# Changes to a minibinder against RaiA

The target is the ribosome-associated translation inhibitor RaiA from Dependentiae bacterium.

Target sequence: MQKRIVYKGMESTPVLEEFANKHLEKVEKLLDPQRTPIVIDLVLENAAVHSHHKVTLSLKTPEYNLIASHEGPEMYQEIDRVTDKMVREIRRAKERLDSIHKGKNDN

Starting binder: MSKSEKLIKMLKEVLQVIDLLDEEILQRIKKLIAKYLTEVAKEEKDPSFKIILKIFAIMVEYSNDKEELAIILKEVIEKLEKNQ

Here is the predicted structure of the unmutated complex.
Amino acid sequence: MQKRIVYKGMESTPVLEEFANKHLEKVEKLLDPQRTPIVIDLVLENAAVHSHHKVTLSLKTPEYNLIASHEGPEMYQEIDRVTDKMVREIRRAKERLDSIHKGKNDN
Amino acid sequence: MSKSEKLIKMLKEVLQVIDLLDEEILQRIKKLIAKYLTEVAKEEKDPSFKIILKIFAIMVEYSNDKEELAIILKEVIEKLEKNQ
Repeated sequence: MQKRIVYKGMESTPVLEEFANKHLEKVEKLLDPQRTPIVIDLVLENAAVHSHHKVTLSLKTPEYNLIASHEGPEMYQEIDRVTDKMVREIRRAKERLDSIHKGKNDN
Repeated sequence: MSKSEKLIKMLKEVLQVIDLLDEEILQRIKKLIAKYLTEVAKEEKDPSFKIILKIFAIMVEYSNDKEELAIILKEVIEKLEKNQ
């Protein structure tokens, strides 16, 4: 598994690192660790032009190629929102895969 | 920047975001705070203040909710700033 947190226009702090890592674990819990390669990138960006923060989370595995982003005034809130969006996207993708296997029998 | 000053900055950051912390991240942050308190206590030369810092570490770890933790952290900041 390759996990990376990238800070653009800002510095990391111990609290931000713990908060971000914990949120990435929510994504990791939904993945099959045997389905490699697993690449998770979290980009935390301070957008100087708008005094806003942009958070981008990308997930690449053999099963998934997903990206979620949010932008707003509160970095920690944007991390939380992006993570929730990615969790929802993974669950929806899992449901689609399950439906394909079952749907062959139904109609 | 001294370990005490780093701790003060960290505690202020926690207070800013405390409403966003779910139970899992809250427990991780409490452990991080207790670790930093212990490190500051190891360097503290005043035995009375050293004991106070160790008590704060215990209070942080055993806090029951965000409101109690916030009260504890504000008191820690106050004592650290007065001791500087």

All structures and binding outcomes described here are computed, not measured.

## Glu24Lys, Arg28Glu, Ile29Val and Leu32Lys

Together, these changes to the binder's second helix are predicted to diminish binding, and the variant has no reliable pose. In the starting design, Glu24 forms salt bridges with target Lys22 and Lys29, and Arg28 with target Glu18 and Glu25. Reversing both charges probably turns attraction into repulsion. However, the step also alters Ile29 and Leu32, which pack around target Pro14, Val15 and Glu18, so no single change can be blamed.

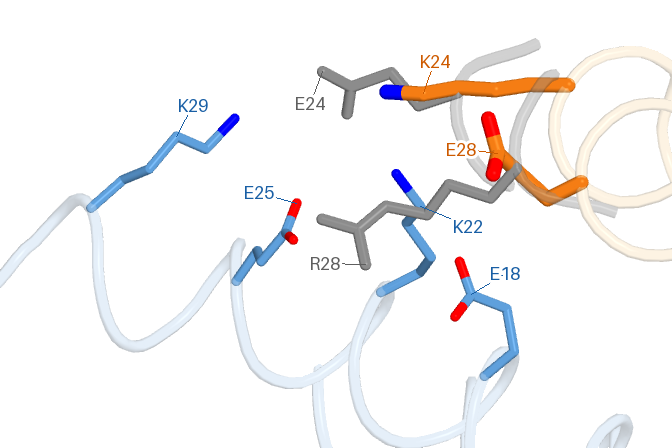
Arg28Glu and Glu24Lys, with old side chains in gray, new ones in orange and target Glu18, Lys22, Glu25 and Lys29 in blue. Only one of the repeated predictions is pictured each time, with dashes for its possible hydrogen bonds; the discussion ignores those that don't recur across predictions.

## Ser63Ala

Ser63Ala leaves predicted binding about the same. Neither side chain at this binder loop position keeps contact with the target. Binder Glu13 gains packing against target Tyr76, with no evident benefit, and the starting design stays.

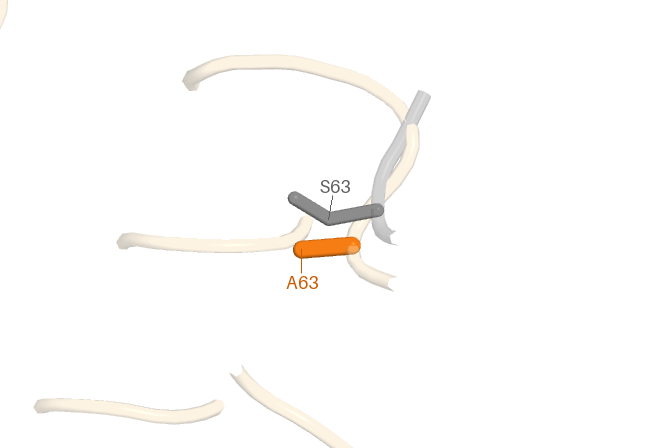
Ser63Ala, with no target residue close enough to draw.

## Arg28Leu

On its own, Arg28Leu is predicted to diminish binding, and no dependable pose emerges. Leucine is hydrophobic and cannot replace the arginine's salt bridges with target Glu18 and Glu25. This suggests that the acidic patch calls for a long, positively charged side chain. Arg28 is retained.

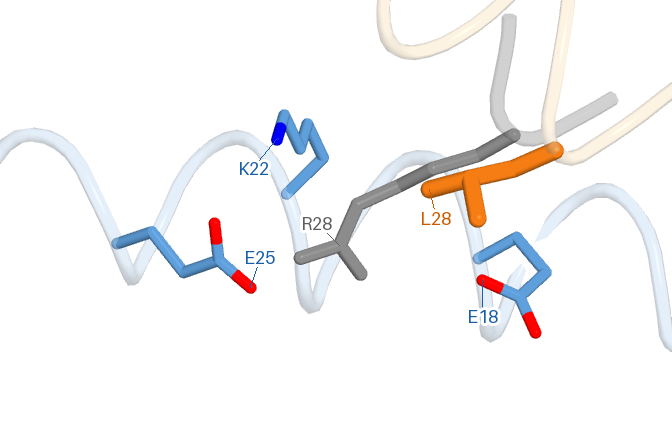
Arg28Leu with target Glu18, Lys22 and Glu25.

## Ile25Leu

Ile25Leu is predicted to boost binding. In the binder's second helix, isoleucine packs against target Phe19 and Lys22; leucine keeps these contacts and also reaches target Glu18. Leucine branches farther from the backbone, which may fit this surface better and generally suits a helix. This becomes the best design so far.

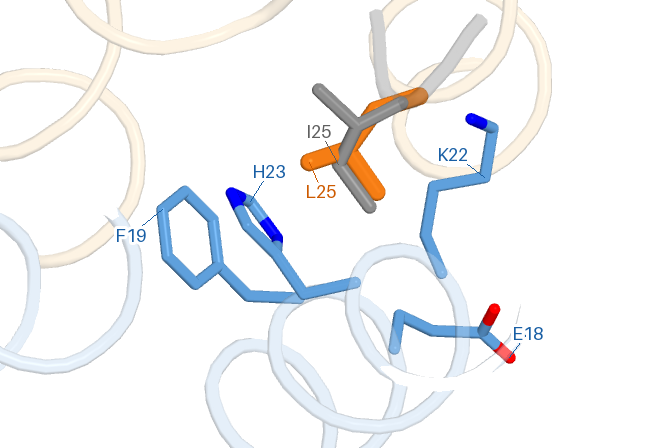
Ile25Leu with target Glu18, Phe19, Lys22 and His23.

## Leu21Phe

A large boost in binding is predicted for Leu21Phe. The residue lies in the loop between the binder's first two helices and packs against target Phe19 both before and after. The partner is unchanged, so the gain may come from a broad aromatic ring covering it more fully. Phe21 is carried forward alongside Leu25.

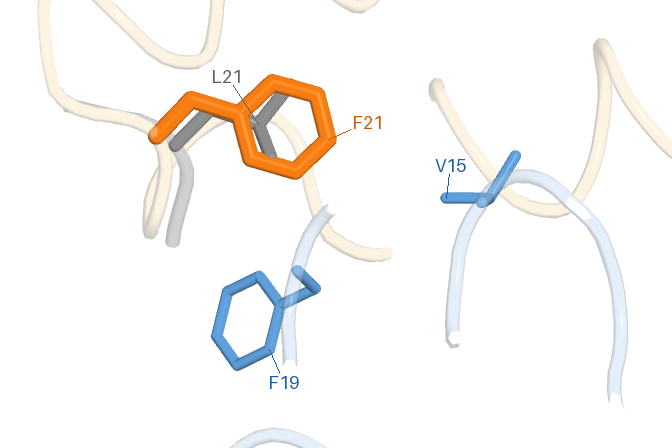
Leu21Phe with target Val15 and Phe19.

## Met10Phe

Met10Phe is predicted to diminish binding sharply. In the binder's first helix, methionine rests on target Val15, and the ring touches target Pro14 as well. Around it, packing shifts: binder Val14 and Ile29 lose target Val15 while Phe21 gains it, and binder Leu32 trades target Pro14 for Glu18. The rigid ring appears to crowd its neighbours out of place. Met10 stays.

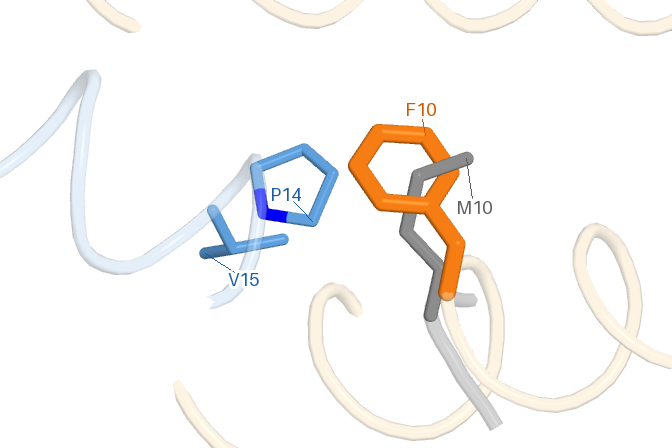
Met10Phe with target Pro14 and Val15.

## Asn64Lys

With Asn64Lys, predicted binding hardly moves. The added charge sits in a binder loop that has no lasting target contact at this position, and the change is not kept.

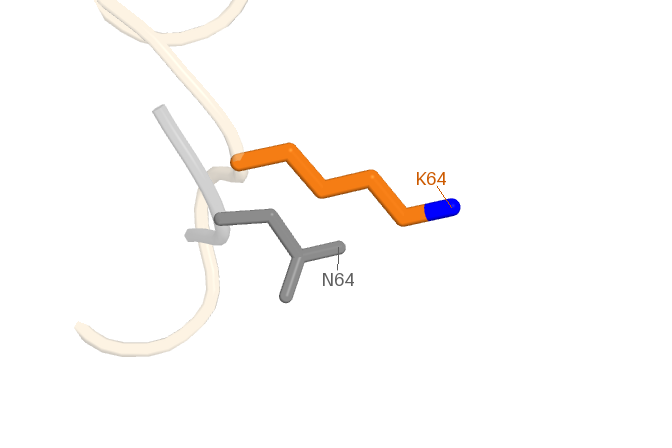
Asn64Lys, with no target residue within drawing range.

## Glu13Tyr, Leu20Phe, Leu25Met and Leu32Met

This combination is predicted to diminish binding greatly and is dropped. Binder Tyr13 still packs against target Thr13 and Val15 but lacks the glutamate's hydrogen bonds to target Thr13 and Tyr76. Binder Phe20 adds contact with target Glu74, and both methionines keep their predecessors' partners.

Elsewhere, binder Glu24 loses its salt bridge to target Lys22, and target Glu18 exchanges packing with binder Ile29 for a salt bridge with Arg28. The lost hydrogen bonds are a plausible cause, though the step does not isolate them.

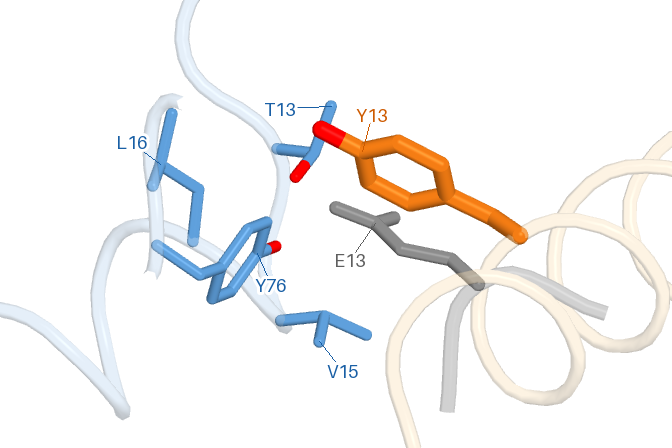
Glu13Tyr with target Thr13, Val15, Leu16 and Tyr76.

## Met10Val

Here Met10Val is predicted to diminish binding. The shorter side chain packs against target Pro14 instead of Val15. In this design, methionine's reach may be needed to cover target Val15, and the best design so far keeps it.

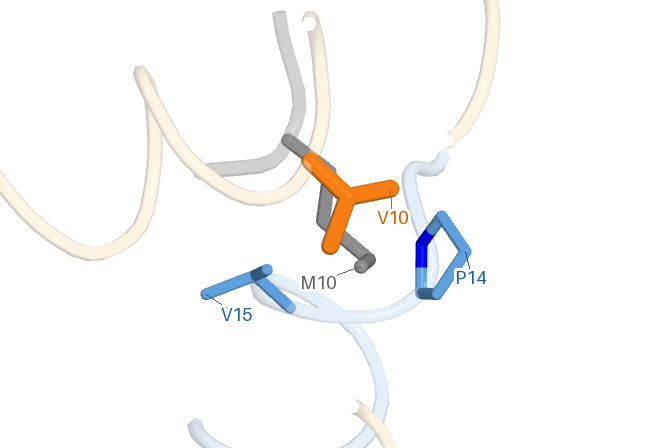
Met10Val with target Pro14 and Val15.

## Val17Pro, Ile29Met, Tyr36Phe and Ala57Arg

As a group, these changes are predicted to boost binding. Binder Pro17, in the first helix, keeps valine's contact with target Tyr76 and adds Phe19. Binder Met29 also reaches target Phe19 while retaining Val15 and Glu18. Binder position 36 only grazes target Pro14 with either ring, and position 57 stays off the interface.

Binder Leu20 also gains packing on target Asp80, Leu32 gains target Val15, and Glu24 gains a salt bridge to target Lys29. Fuller enclosure of target Phe19 may explain the result, but no change can be credited alone. All four enter the best design so far.

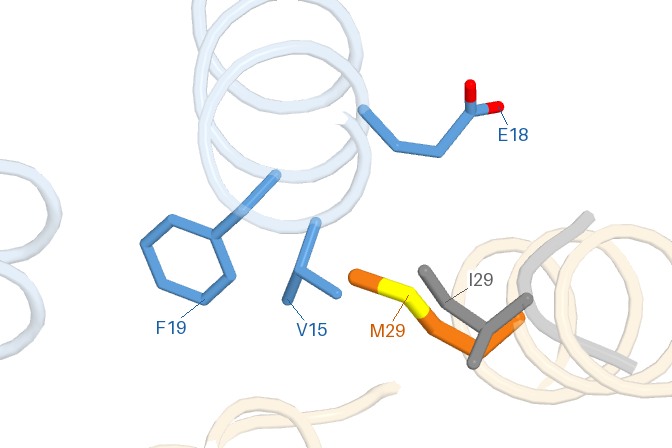
Ile29Met with target Val15, Glu18 and Phe19.

## Ser2Thr

Ser2Thr has no appreciable effect on predicted binding. Neither residue engages the target steadily from the binder's N-terminus, and serine remains.

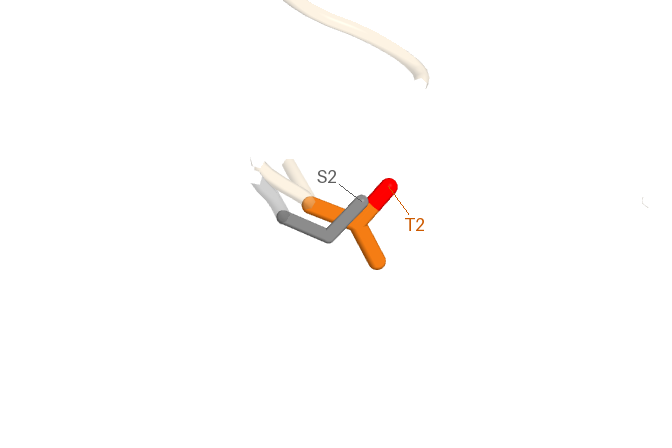
Ser2Thr, with no target residue near enough to show.

## Leu20Thr, Phe21Leu, Glu24Arg and Leu32Lys

These changes are predicted to diminish binding severely, leaving no credible pose, and are discarded. Binder Leu20 had spanned target Phe19, Tyr76, Gln77 and Asp80, a surface that small, polar threonine probably covers poorly. Phe21Leu undoes an earlier predicted gain. Binder Arg24 would face target Lys22 and Lys29 with like charge, and Lys32 would bring a charge to nonpolar target Pro14 and Val15. Any of these could contribute.

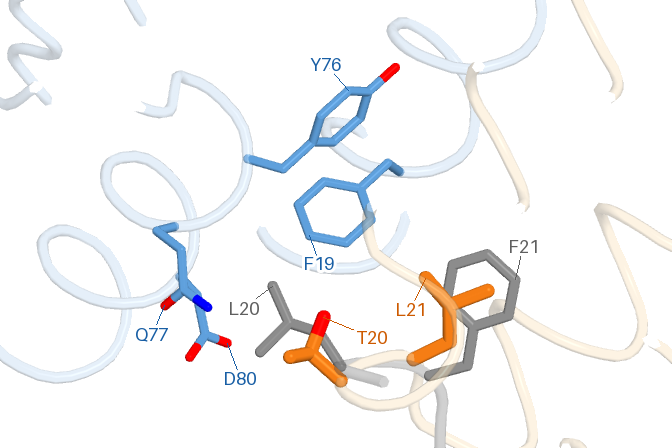
Leu20Thr and Phe21Leu laid onto the earlier design's pose, with target Phe19, Tyr76, Gln77 and Asp80.

## Leu53Tyr, Met59Gln, Ser63Ala and Val76Ile

Predicted binding is essentially unchanged by this set, which is not adopted. The positions lie in the binder's third and fourth helices and the loop between them, without steady target contact. Binder Glu24 loses its salt bridge to target Lys29, which suggests that this pairing is dispensable.

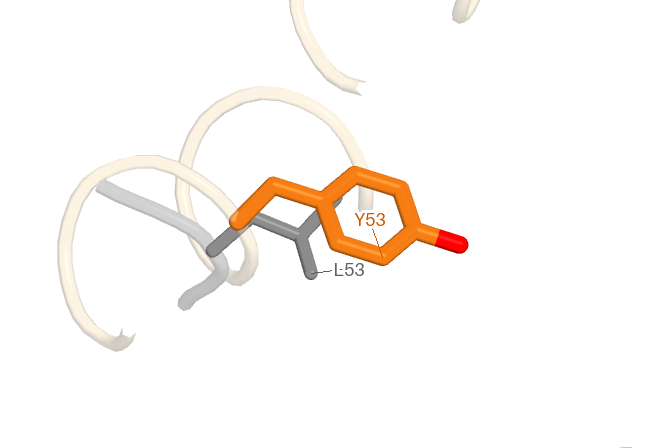
Leu53Tyr, with no target residue close enough to appear.

## Gln27Glu

Gln27Glu is predicted to leave binding much as it is. Although it belongs to the binder's second helix, which meets the target, this position makes no sustained contact with either side chain. Gln27 stays.

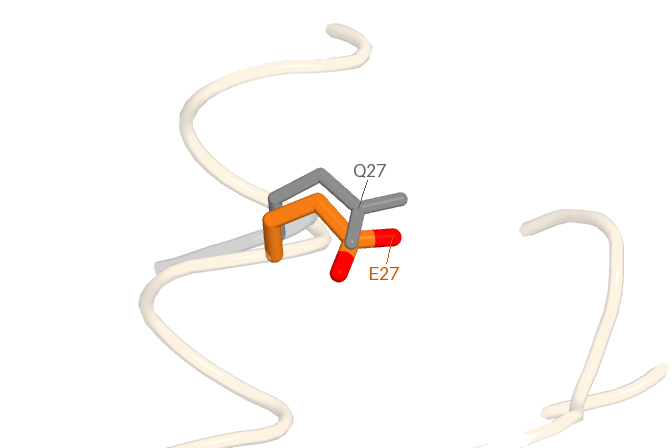
Gln27Glu, with no target residue in drawing range.

## Met10Val

Applied to the current best design so far, Met10Val makes little difference to predicted binding, unlike before. Valine only brushes target Val15, where methionine packs against it. Binder Leu32 now also covers target Val15, which may make methionine less necessary. Met10 is nevertheless retained.

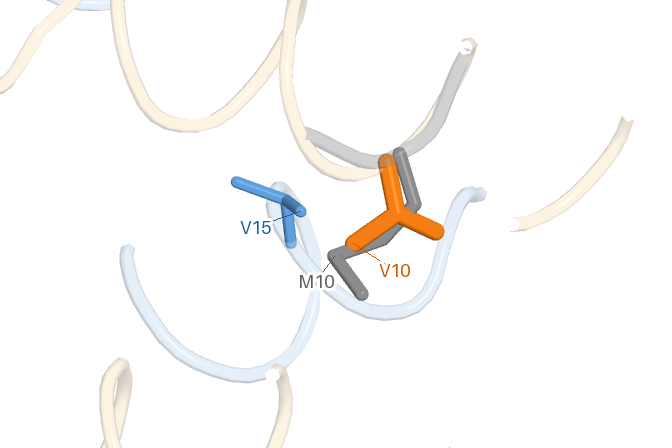
Met10Val with target Val15.

## Met10Trp, Pro17Gly, Asp22Ser and Phe36Tyr

This step is predicted to diminish binding markedly, and the variant cannot be placed on the target with confidence. Tryptophan is bulkier than the phenylalanine that appeared to crowd binder position 10. Glycine lacks the side chain with which binder Pro17 meets target Phe19 and Tyr76, and serine cannot form binder Asp22's salt bridge to target Lys22. Phe36Tyr restores the starting residue at the interface's edge. The effects cannot be separated, and none of the changes is kept.

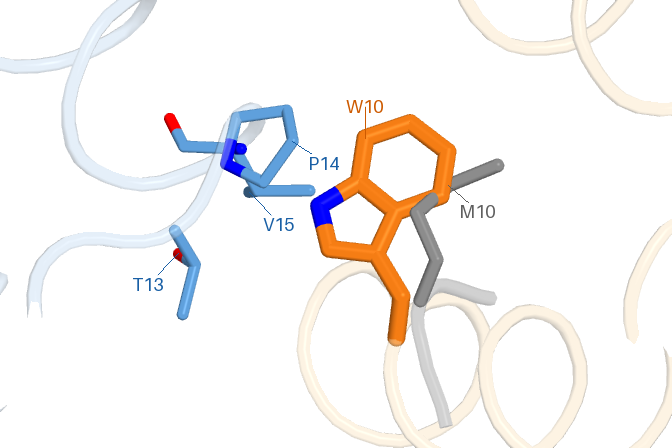
Met10Trp laid onto the earlier design's pose, with target Thr13, Pro14 and Val15.

## Ile77Val

No real shift in binding is predicted for Ile77Val. It shortens a side chain in the binder's fourth helix that has no stable target contact, and the best design so far stands.

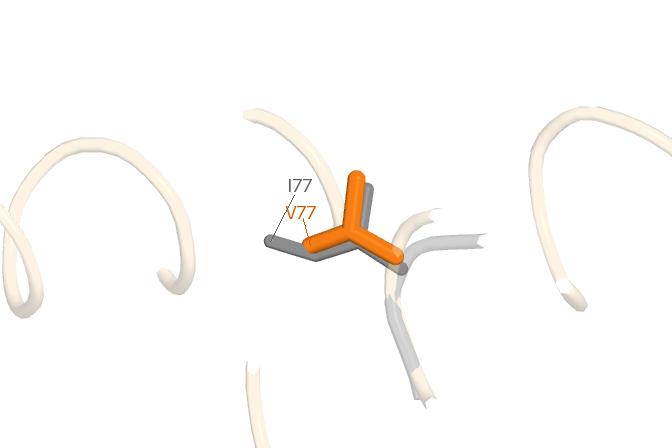
Ile77Val, with no target residue near enough to draw.

## Glu13Pro, Val14Ala, Asp22Leu and Leu32Val

The combined changes are predicted to diminish binding steeply, with no trustworthy pose, and are set aside. Proline cannot make binder Glu13's hydrogen bonds to target Thr13 and Tyr76, and it may distort the first helix. Binder Ala14 and Val32 offer less surface to target Val15, while Leu22 removes a charged partner of target Lys22. The losses probably compound, though their shares are unknown.

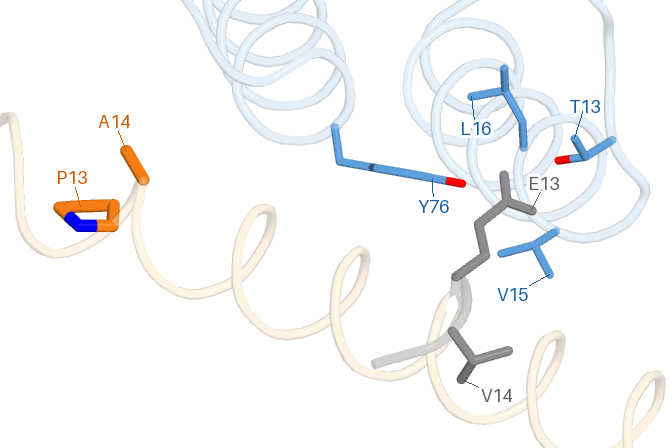
Glu13Pro and Val14Ala laid onto the earlier design's pose, with target Thr13, Val15, Leu16 and Tyr76.

## The resulting design

The best design overall carries Val17Pro, Leu21Phe, Ile25Leu, Ile29Met, Tyr36Phe and Ala57Arg. It is predicted to bind far better than the starting design, and its interface is modelled with confidence.

Final binder: MSKSEKLIKMLKEVLQPIDLFDEELLQRMKKLIAKFLTEVAKEEKDPSFKIILKIFRIMVEYSNDKEELAIILKEVIEKLEKNQ

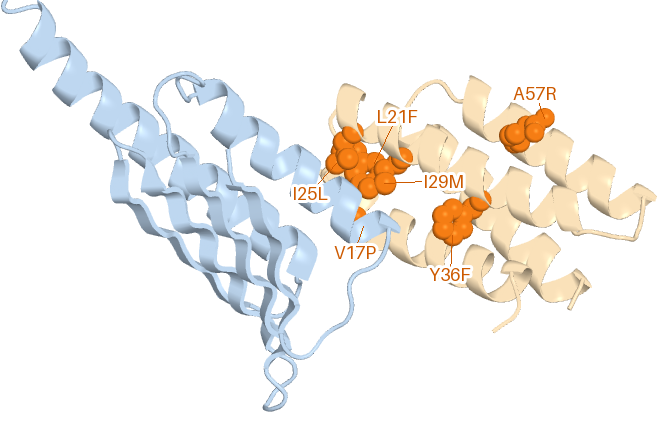
The whole final complex, with the target in pale blue, the binder in pale orange and side chains that differ from the start as orange spheres.

## What RaiA wants from a binder

The predictions favor close hydrophobic packing around target Phe19 and Val15, supplied by the binder's first two helices and their connecting loop. Near target Phe19, the clearest support is for aromatic Phe21 and for Leu25, each tested alone. Binder Pro17, Leu20 and Met29 complete that enclosure, although their roles are not isolated. Binder Met10, Val14, Met29 and Leu32 cover target Val15. Position 10 favors flexible methionine and tolerates valine only in the later design.

Around this core, the predictions favor matched polar groups, most directly binder Arg28 facing target Glu18 and Glu25. With evidence only from combined changes, they also favor Glu13 for hydrogen bonds to target Thr13 and Tyr76, and acidic residues at binder positions 22 and 24 near target Lys22.

They argue against a bulky ring at binder position 10, loss of the positive charge at 28, and combinations that reverse interface charges, shrink core side chains or put lysine at 32. Changes confined to positions away from the interface have little predicted effect.